The target was an ABC transporter domain-containing protein from Bacteria, and the sequence used may be only one domain of it.

Target sequence: MQIKVENVTKKIGQAMVLNQINMELESGTIYGLKGKNGSGKTMLMRMVCGLILPTHGRIMIDGKILGKDFSFPPNAGALIETPGFLGGYSGFDNLKMLTDIQQKVDDTAIAEALRKVGLDPEEKKKYKKYSLGMKQKLGIAAAIVEDPELIVLDEPTNALDEGSVERLRKILLEFKEKGALILLSSHDTEELKYLSDVIFYMENGCLKEIKETVS

Starting binder, a 66-residue minibinder: MLEKIVKKFLDAVREDLGIPITEEAAEAFQEALEEMIKNGEKNAGILVQEFIREMQEVKEEEEAAQ

Here is the predicted structure of the unmutated complex.
Amino acid sequence: MQIKVENVTKKIGQAMVLNQINMELESGTIYGLKGKNGSGKTMLMRMVCGLILPTHGRIMIDGKILGKDFSFPPNAGALIETPGFLGGYSGFDNLKMLTDIQQKVDDTAIAEALRKVGLDPEEKKKYKKYSLGMKQKLGIAAAIVEDPELIVLDEPTNALDEGSVERLRKILLEFKEKGALILLSSHDTEELKYLSDVIFYMENGCLKEIKETVS
Amino acid sequence: MLEKIVKKFLDAVREDLGIPITEEAAEAFQEALEEMIKNGEKNAGILVQEFIREMQEVKEEEEAAQ
């Protein structure tokens, strides 16, 4: 999978949220987006997921124009902003709602995704009673449960302790080794250096710098 | 089979959030899933989570208007 972000601009009202973004992303690499809140990270991630269209420019996936030739990136999992789960259901049952649509995976895969993020697959507690850390882990589990080729995670270390960040790193390395394209965001440079192969530095809707990490 | 699965999902959202889902919202969700399947796309999780998040915003707006 190759993703080309070509001269992407986004205006909302009079605000220039993204200004002439150019990026090339390839399978088997972990990419980080570094920037403060309001730098345009979340908007760019929503565009890569097909959830919003650019005002100008285009996003291409394997030579096809997203939002013109197809509506959504193929075989993608995402955690963007607040995860959409039903408070009256367990973590397992919330994941079952997602997986039932395409029936690509079974209950074993759901349980495994939950274990990978450090959640108990047999937990009966309802989502509304989850701690912020548990909610974040469920969002990560939802993003990986269907074995995607593209993974997009917005601030995935938020509310995670050091041990859970290490679990996340191991998950990302496993998917990278399988050839997944992974896009993460953070406002913390050291976290991104720990998790990513390449970091895009964003400020005020612009791409300022690109650096490979030395690991 | 998709219609039955989508109906079950929409019923669960409606009951959990305690809100009506407009015909426009339900049709848009159904159409997005149908296009996904037609094109061989595998993005159900993204669409499901985005739909739930949108309905949660509707609930919050209704509560704020009271």
């Amino acid at each position: 999978m190759q993703i080309k972000v070509e001269n992407v601009t986004k205006k909302i009202g009079q605000a220039m949220v993204l200004n002439q973004i150019n990026m090339e992303l390839e399978s088997g690499t972990i990419y980080g987006l570094k920037g403060k809140n309001g730098s345009g990270k979340t908007m760019l991630m929503r565009m890569v997921c097909g959830l919003i269209l650019p005002t100008h420019g285009r996003i291409m996936i394997d030579g096809k124009i997203l939002g013109k030739d197809f509506s959504f990136p193929p075989n993608a999992g995402a955690l963007i902003e607040t995860p959409g789960f039903l408070g009256g259901y367990s973590g397992f049952d919330n994941l079952k709602m997602l997986t039932d649509i395409q029936q690509k995976v079974d209950d074993t895969a759901i349980a495994e995704a939950l274990r990978k993020v450090g959640l108990d697959p047999e937990e009966k507690k309802k989502y509304k009673k989850y701690s912020l850390g548990m909610k974040q882990k469920l969002g990560i589990a939802a993003a990986i449960v269907e074995d995607p080729e593209l993974i997009v995670l917005d601030e995935p270390t938020n509310a995670l302790d050091e041990g859970s960040v290490e679990r996340l790193r191991k998950i990302l390395l496993e998917f990278k080794e399988k050839g997944a394209l992974i896009l993460l965001s953070s406002h913390d440079t050291e976290e991104l250096k720990y998790l990513s192969d390449v970091i895009f530095y964003m400020e005020n809707g612009c791409l300022k710098e690109i650096k490979e990490t030395v690991s | 089979m998709l219609e039955k699965i989508v109906k079950k999902f929409l019923d669960a959202v409606r009951e959990d959030l305690g809100i009506p889902i407009t015909e426009e919202a339900a049709e848009a969700f159904q159409e997005a899933l149908e296009e996904m399947i037609k094109n061989g796309e595998k993005n159900a999780g993204i669409l499901v989570q985005e739909f739930i998040r949108e309905m949660q915003e509707v609930k919050e707006e209704e509560e704020a208007a009271q």

Structures and outcomes alike were computed, not measured: a model's own judgement of the interface, rather than a laboratory assay, decided how each edit was labelled.

The first mutant combined D16M and E35K. Asp16, on the binder's first helix, packed on the target's Leu86 and Tyr89, and its side chain hydrogen-bonded to the backbone of Gly87 and Gly88. Glu35, on the second helix, hydrogen-bonded to the target's Ser71. The pair was predicted to be strongly deleterious, so the working design stayed as it was. Met16 still packed on Leu86 and Tyr89, and on Gly88 too, but made no hydrogen bonds, while Lys35 made only slight contact with Ser71. The likely cost was lost polar bonding, though the two edits cannot be separated.

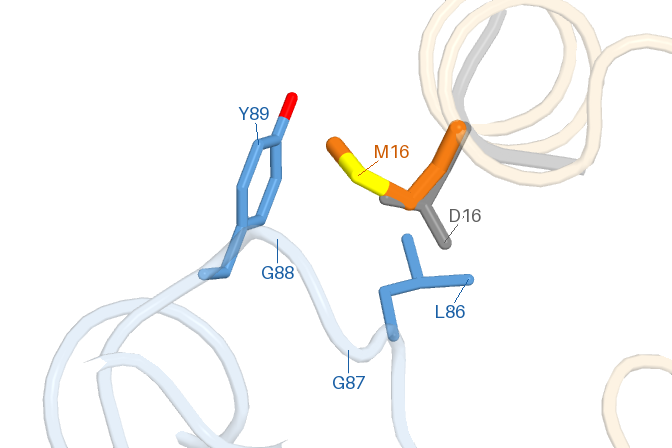
Close-up of D16M, with the old side chain in gray, the new one in orange and the target's Leu86, Gly87, Gly88 and Tyr89 in blue. Here and below, any dashes link polar atoms that lie close in one sampled model; the text follows the consensus of the predictions, so the two can differ.

The next mutant carried A32R, K42L and A44E. Ala32, on helix 2, had no steady contact with the target; Lys42, in the loop before helix 3, packed on the target's Asn75 and Lys104; Ala44, at the start of helix 3, packed on Ile101 and Gln102. The mutant came out behind in the prediction and was not carried forward. Arg32 only grazed Phe72, and Leu42 kept just backbone hydrogen bonds, to Gln102 and Lys104. Glu44 gained a hydrogen bond to Gln102 but lay close to the target's like-charged Glu146. A bulkier, charged side chain probably fitted less well where alanine had been.

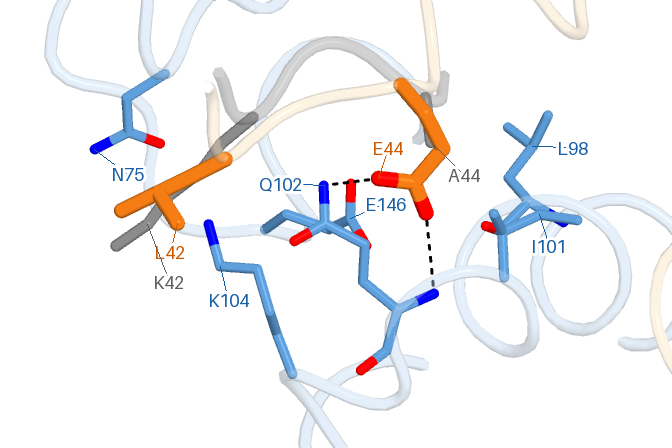
Close-up of K42L and A44E beside the target's Asn75, Leu98, Ile101, Gln102, Lys104 and Glu146.

N43L and I46N were then tried together. The side chain of Asn43, in the loop, hydrogen-bonded to the backbone of the target's Pro73 and Ala76, and Ile46, on helix 3, packed on Cys49, Leu51, Ala76 and Ala78. The modelled interaction became much weaker, and the edits were dropped. Leu43 packed on Cys49, Phe72 and Ala76, whereas Asn46 kept only Ala78. A polar side chain was probably a poor match for the mostly hydrophobic surroundings of position 46.

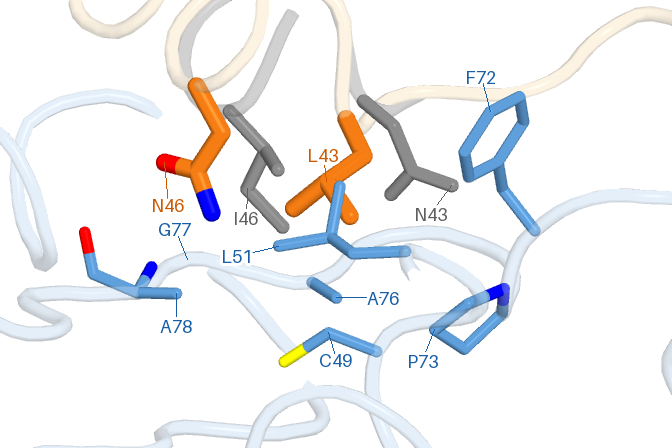
Close-up of N43L and I46N beside the target's Cys49, Leu51, Phe72, Pro73, Ala76, Gly77 and Ala78.

Helix 1 was edited again with V13I and D16A. Val13 packed on the target's Leu86, next to the contacts of Asp16 with Leu86, Tyr89 and the two glycines. This mutant, too, was predicted to be strongly deleterious, and the working design was kept. Ile13 made little contact with Leu86, and Ala16 packed on Leu86 alone. Alanine's side chain cannot hydrogen-bond, which may account for part of the loss.

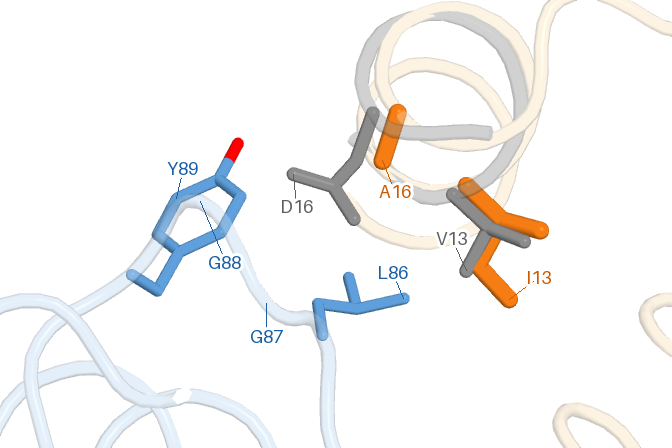
Close-up of V13I and D16A beside the target's Leu86, Gly87, Gly88 and Tyr89.

The following mutant paired M36I with E41K. Met36, on helix 2, packed on the target's Gln102. Glu41, in the loop, packed on Phe72, hydrogen-bonded through its side chain to the backbone of Ser71, and used its own backbone to hydrogen-bond to Gln102. The prediction placed the mutant behind the working design, which went on unchanged. Ile36 packed on Phe72 instead of Gln102; Lys41 kept its backbone bond but packed on Pro74. Isoleucine is shorter than methionine, which may explain the lost reach to Gln102, but the contacts do not show which edit mattered more.

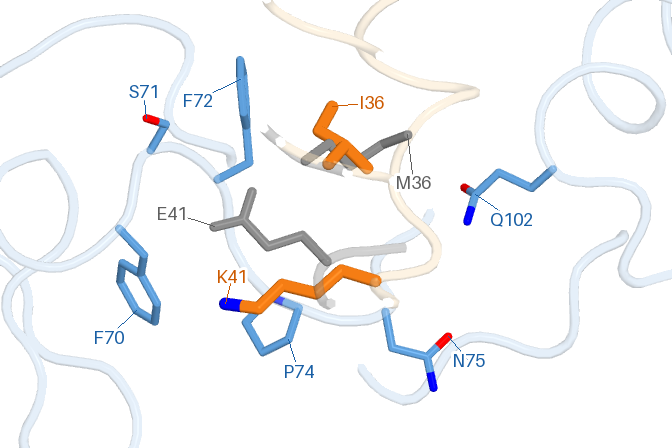
Close-up of M36I and E41K beside the target's Phe70, Ser71, Phe72, Pro74, Asn75 and Gln102.

L2M, A44T and Q49N came next. Leu2, near the binder's start, made slight contact with the target's Ile101; Ala44 packed on Ile101 and Gln102; Gln49, on helix 3, packed on Phe85 and Leu98. The mutant was predicted to be deleterious and was set aside. Met2 did pack on Ile101, but Thr44 kept only Gln102, and Asn49 made weak contact with Gly84, Phe85 and Leu98. Asparagine is shorter than glutamine, a plausible reason for the looser fit at position 49.

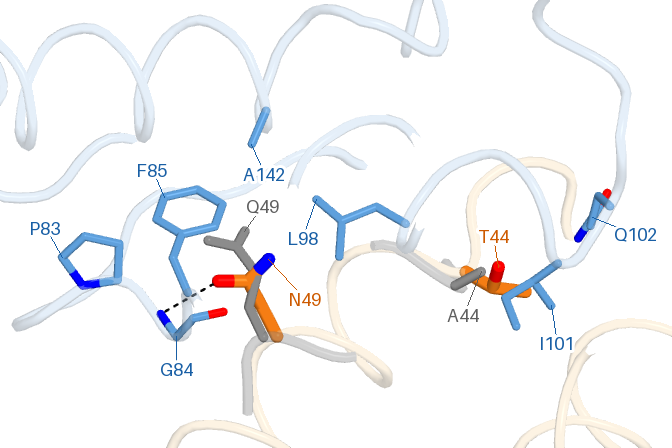
Close-up of A44T and Q49N beside the target's Pro83, Gly84, Phe85, Leu98, Ile101, Gln102 and Ala142.

Two larger side chains were introduced by A12I and I52W. Ala12, on helix 1, lightly touched the target's Leu86, Tyr89 and Met97, while Ile52, on helix 3, packed on Gly84, Phe85 and Leu86. The mutant fell far behind in the prediction, leaving the working design in place. The model did not place either new residue reliably enough for its contacts to be read. Tryptophan may simply have been too large for the site that held Ile52.

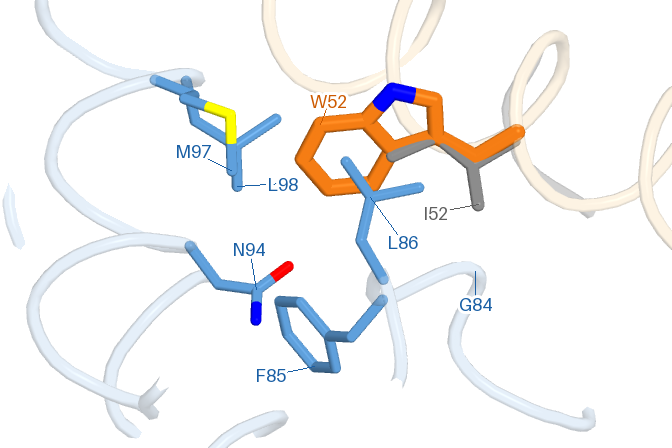
Close-up of I52W beside the target's Gly84, Phe85, Leu86, Asn94, Met97 and Leu98.

The next edits were N39E and R53K. Asn39, at the end of helix 2, had no steady contact with the target. Arg53, on helix 3, formed a salt bridge with the target's Glu81 but also sat close to Arg46, a like charge. This mutant came out ahead in the prediction and became the working design. Glu39 packed on Phe70 and Ser71 and hydrogen-bonded to Ser71 and to the backbone of Ser71 and Phe72. Lys53 hydrogen-bonded to the backbone of Ile80 and Thr82 and packed on Pro83 and Gly84. The new polar bonds probably helped, though the share of each edit is unknown.

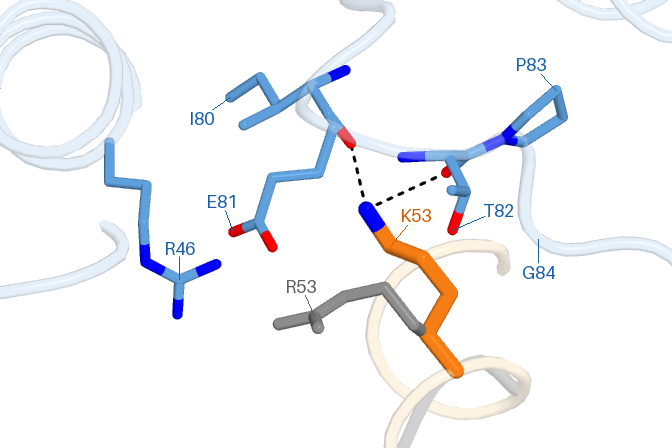
Close-up of R53K beside the target's Arg46, Ile80, Glu81, Thr82, Pro83 and Gly84.

From this new base, I5Q, K42Q and I52F were tried. Ile5, on helix 1, packed on the target's Ile101, and Ile52 on Gly84, Phe85 and Leu86. Lys42 now packed on Phe72 and Pro74, with a side-chain hydrogen bond to the backbone of Phe72 and backbone bonds to Gln102 and Lys104. The modelled interaction became much weaker, and none of the edits was kept. Gln5 packed on Asp100 and Ile101, Phe52 kept the contacts of Ile52, and Gln42 touched its neighbors only lightly. Glutamine's polarity may have suited Ile101 poorly, but the three effects are entangled.

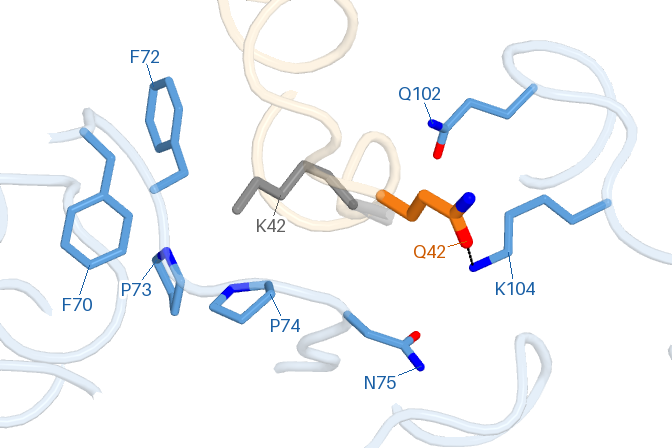
Close-up of K42Q beside the target's Phe70, Phe72, Pro73, Pro74, Asn75, Gln102 and Lys104.

L33M, E39Y and K42W followed. Leu33, on helix 2, packed on the target's Ile101; Glu39 held its bonds to Ser71 and Phe72; Lys42 had the contacts just described. The mutant was predicted to be deleterious, and the working design stood. Met33 still packed on Ile101, Tyr39 made only faint contact with Asp69, and Trp42 packed on Gln102 alone. Tyrosine lacks glutamate's negative charge, which may be why the bonds from position 39 were lost.

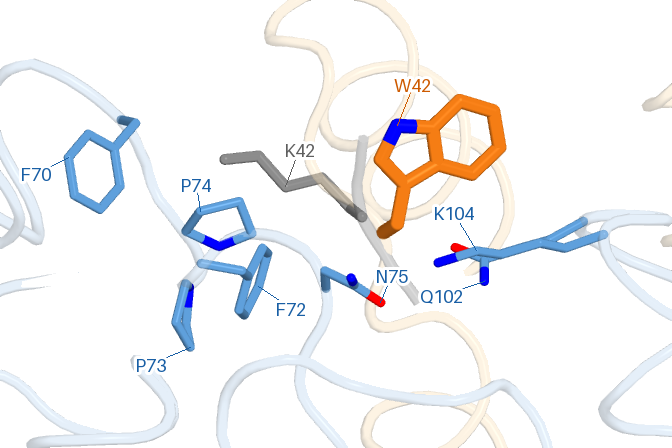
Close-up of K42W beside the target's Phe70, Phe72, Pro73, Pro74, Asn75, Gln102 and Lys104.

D16E and I46G were combined next. Asp16 still bonded to the backbone of Gly87 and Gly88 and packed on Leu86 and Tyr89; Ile46 packed on the target's Cys49, Leu51, Ala76, Gly77 and Ala78. The prediction put this mutant far behind, and it was discarded. Neither new residue had a placement clear enough to interpret. Glycine has no side chain to replace the packing of Ile46, a likely contributor, while the effect of the longer acid at position 16 remains unresolved.

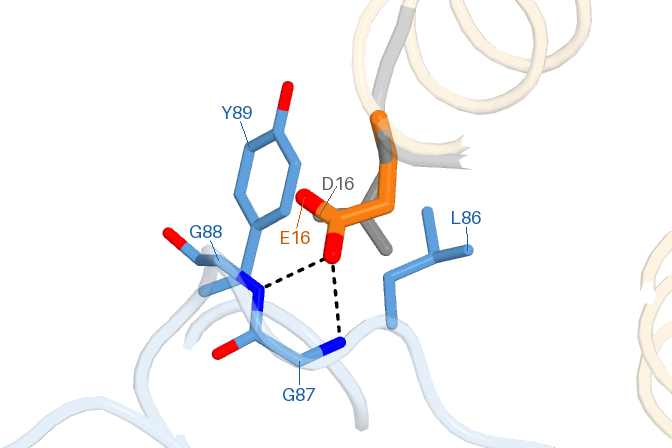
Close-up of D16E beside the target's Leu86, Gly87, Gly88 and Tyr89.

The next mutant held E35V, N43I and A44K. Glu35 hydrogen-bonded to the target's Ser71 and packed on Phe72. Asn43 packed on Asn75 and Glu146 and hydrogen-bonded to Lys104. Ala44 packed on Ile101 and Gln102, with a backbone hydrogen bond to Gln102. Together the edits were predicted to be strongly deleterious, and the working design was retained. Val35 scarcely met Ser71; Ile43 packed on Ile101 and Gln102 and made a backbone bond to Gln102; Lys44 packed on Pro74 and Asn75. Valine's side chain cannot hydrogen-bond, which probably explains the loss at Ser71.

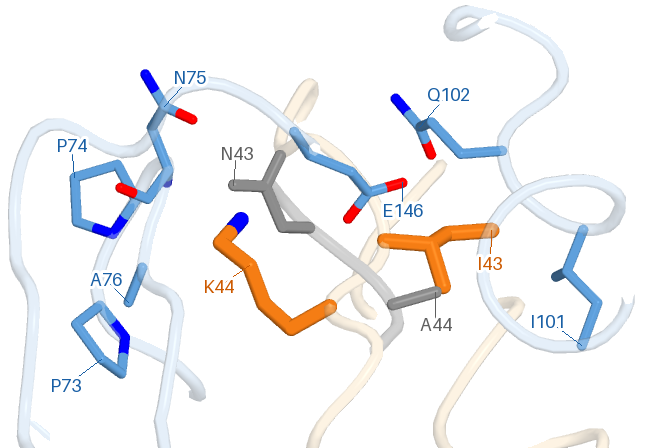
Close-up of N43I and A44K beside the target's Pro73, Pro74, Asn75, Ala76, Ile101, Gln102 and Glu146.

T22S, K42N and N43V were then introduced. Thr22, in a loop, had no steady contact with the target; Lys42 had its bonds to Phe72, Gln102 and Lys104, and Asn43 its contacts with Asn75, Lys104 and Glu146. The modelled interaction got stronger, and all three edits were carried forward. Ser22 remained out of steady contact. Asn42 formed backbone-to-backbone hydrogen bonds with Pro74 and Ala76, hydrogen-bonded to Asn75, and packed on Asn75, Gln102 and Lys104. Val43 packed on Phe72, Pro73 and Ala76, where a compact hydrophobic side chain was probably a good match.

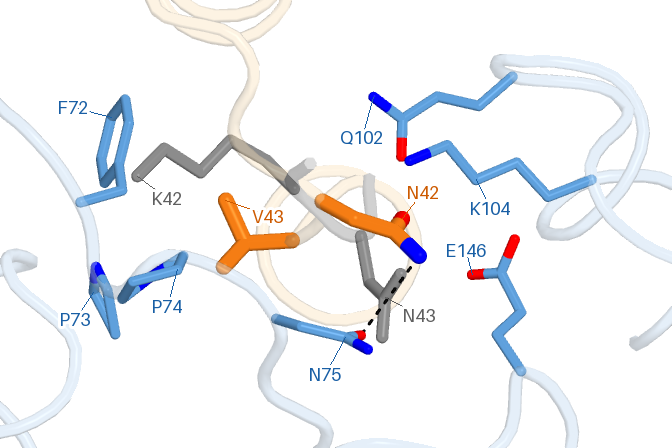
Close-up of K42N and N43V beside the target's Phe72, Pro73, Pro74, Asn75, Gln102, Lys104 and Glu146.

N42H and E50I tested the updated design. Asn42 had the contacts just listed, and Glu50, on helix 3, formed a salt bridge with the target's Arg46 while packing on Leu51. The mutant was predicted to be strongly deleterious and was not adopted. His42 kept the backbone bonds to Pro74 and Ala76, packed on Asn75 and hydrogen-bonded to Gln102. Ile50 kept only Leu51. An uncharged side chain cannot form a salt bridge with Arg46, which likely accounts for some of the loss.

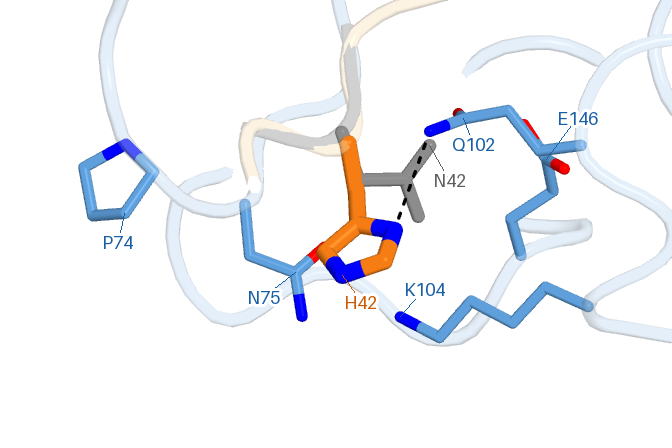
Close-up of N42H beside the target's Pro74, Asn75, Gln102, Lys104 and Glu146.

E41D and I46T were next. In the working design the side chain of Glu41 hydrogen-bonded to the backbone of Ser71 and Phe72, alongside its packing on Phe72 and its own backbone bond to Gln102; Ile46 packed on the Cys49 to Ala78 patch as before. The mutant came out far behind in the prediction, so neither edit was kept. Asp41 retained the Phe72 packing and the backbone bond but lost the side-chain bonds, and Thr46 packed on Ala78 alone. Threonine is smaller and more polar than isoleucine, which probably weakened the packing at position 46.

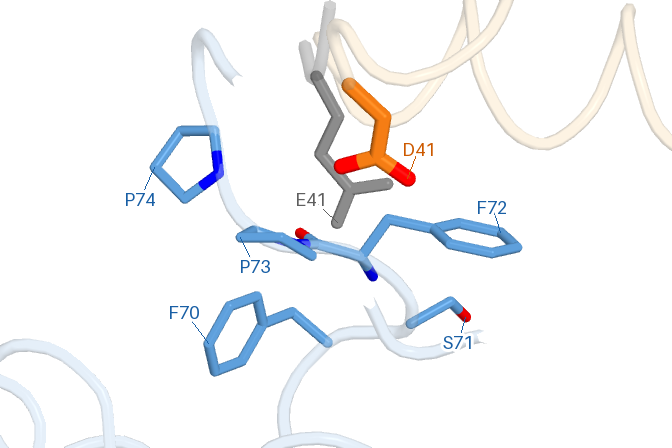
Close-up of E41D beside the target's Phe70, Ser71, Phe72, Pro73 and Pro74.

L2D and E41A were paired in the following mutant. Leu2 made slight contact with the target's Ile101, and Glu41 had the bonds to Ser71, Phe72 and Gln102 already described. The pair was predicted to be beneficial and entered the working design. Asp2 had no steady contact, while Ala41 packed on Pro74 and kept the backbone bond to Gln102. The direct contacts do not explain the gain. Glu39 recovered its packing on Ser71 and its bond to the backbone of Phe72, so the side chain of Glu41 may have been dispensable beside it.

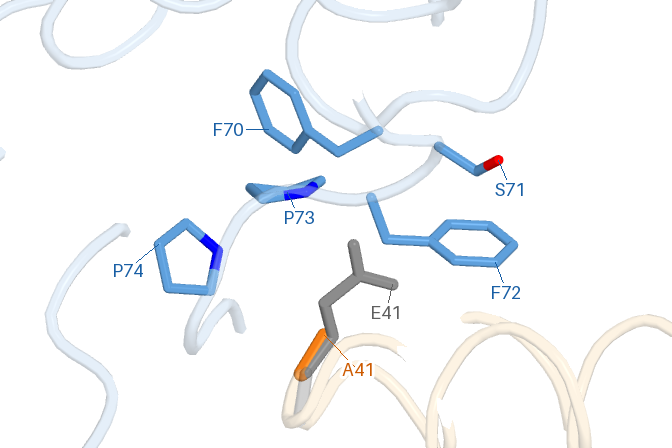
Close-up of E41A beside the target's Phe70, Ser71, Phe72, Pro73 and Pro74.

V43A and V48D were tried on that design. Val43 packed on the target's Phe72 and Pro73, and Val48, on helix 3, on Leu98 and Ile101. The modelled interaction weakened greatly, and the edits were rejected. Ala43 made only light contact with Leu98, Gln102 and Glu146. Asp48 formed a salt bridge with Arg46 and packed on Leu51, but gave up both hydrophobic partners of Val48. A charged residue was probably unsuited to that patch, even with a salt bridge in return.

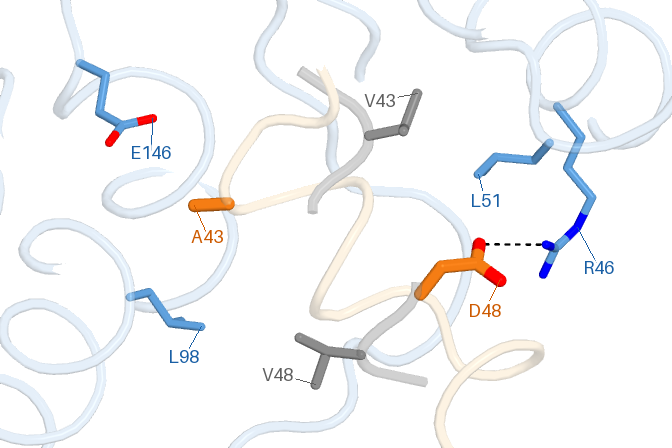
Close-up of V43A and V48D beside the target's Arg46, Leu51, Leu98 and Glu146, with the old binder laid onto the new pose.

I5Y and A41V were also made together. Ile5 packed on the target's Asp100 and Ile101, and Ala41 on Pro74, with its backbone bonded to Gln102. The mutant was predicted to be roughly neutral, and the working design was left unchanged. Tyr5 packed on Asp100 and Gln103 and hydrogen-bonded to Gln103, but no longer packed on Ile101; Val41 kept both contacts of Ala41. The new polar contact may have offset the lost hydrophobic one.

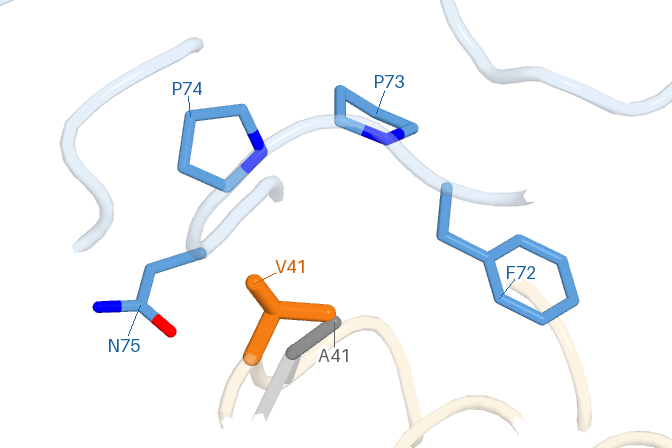
Close-up of A41V beside the target's Phe72, Pro73, Pro74 and Asn75.

The best design overall was therefore the one carrying N39E, R53K, T22S, K42N, N43V, L2D and E41A, predicted to be far better than the start.

Best design: MDEKIVKKFLDAVREDLGIPISEEAAEAFQEALEEMIKEGANVAGILVQEFIKEMQEVKEEEEAAQ

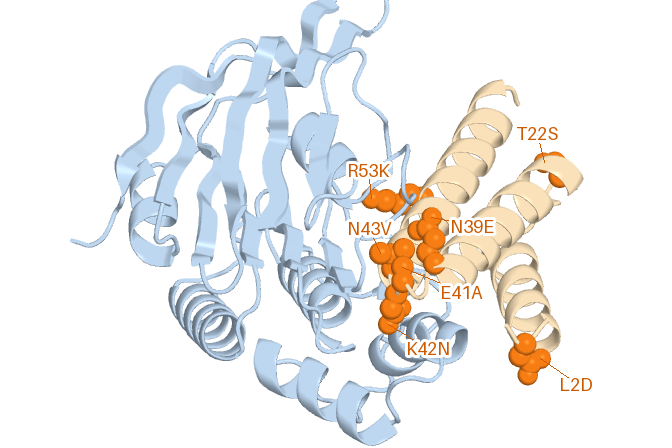
The whole complex, with the target in pale blue, the binder in pale orange and the side chains that differ from the start shown as orange spheres.

The predictions favor a binder that sets hydrophobic side chains against this target's hydrophobic patches and places polar ones where they can bond to its loops. On helix 3, Ile46 faced Cys49, Leu51 and Ala76 to Ala78, Val48 faced Leu98 and Ile101, and Ile52 faced Gly84 to Leu86. Polar, charged or much smaller replacements at 46, an acid at 48 and aromatic residues at 52 all appeared in mutants that fell far behind. Position 44 favored small alanine over glutamate, threonine or lysine.

Among the polar positions, Asp16 bonded to the backbone of Gly87 and Gly88, and mutants with methionine, alanine or even glutamate there were all far worse. Glu35 and Glu39 served the loop from Phe70 to Phe72, Glu50 paired with Arg46, and Lys53 bonded to the backbone of Ile80 and Thr82. These acids are best not exchanged for side chains that cannot make the same bonds.

The loop from 41 to 43 was more particular. Alanine at 41 was favored, with valine about as good in its pairing, whereas lysine and aspartate appeared in weaker mutants. Asparagine at 42 and valine at 43 arrived together in a better design; leucine, glutamine, tryptophan and histidine at 42, and leucine, isoleucine and alanine at 43, did not improve on the designs they entered. Because every mutant combined edits, these preferences remain provisional, and no single substitution can be given sole credit or blame.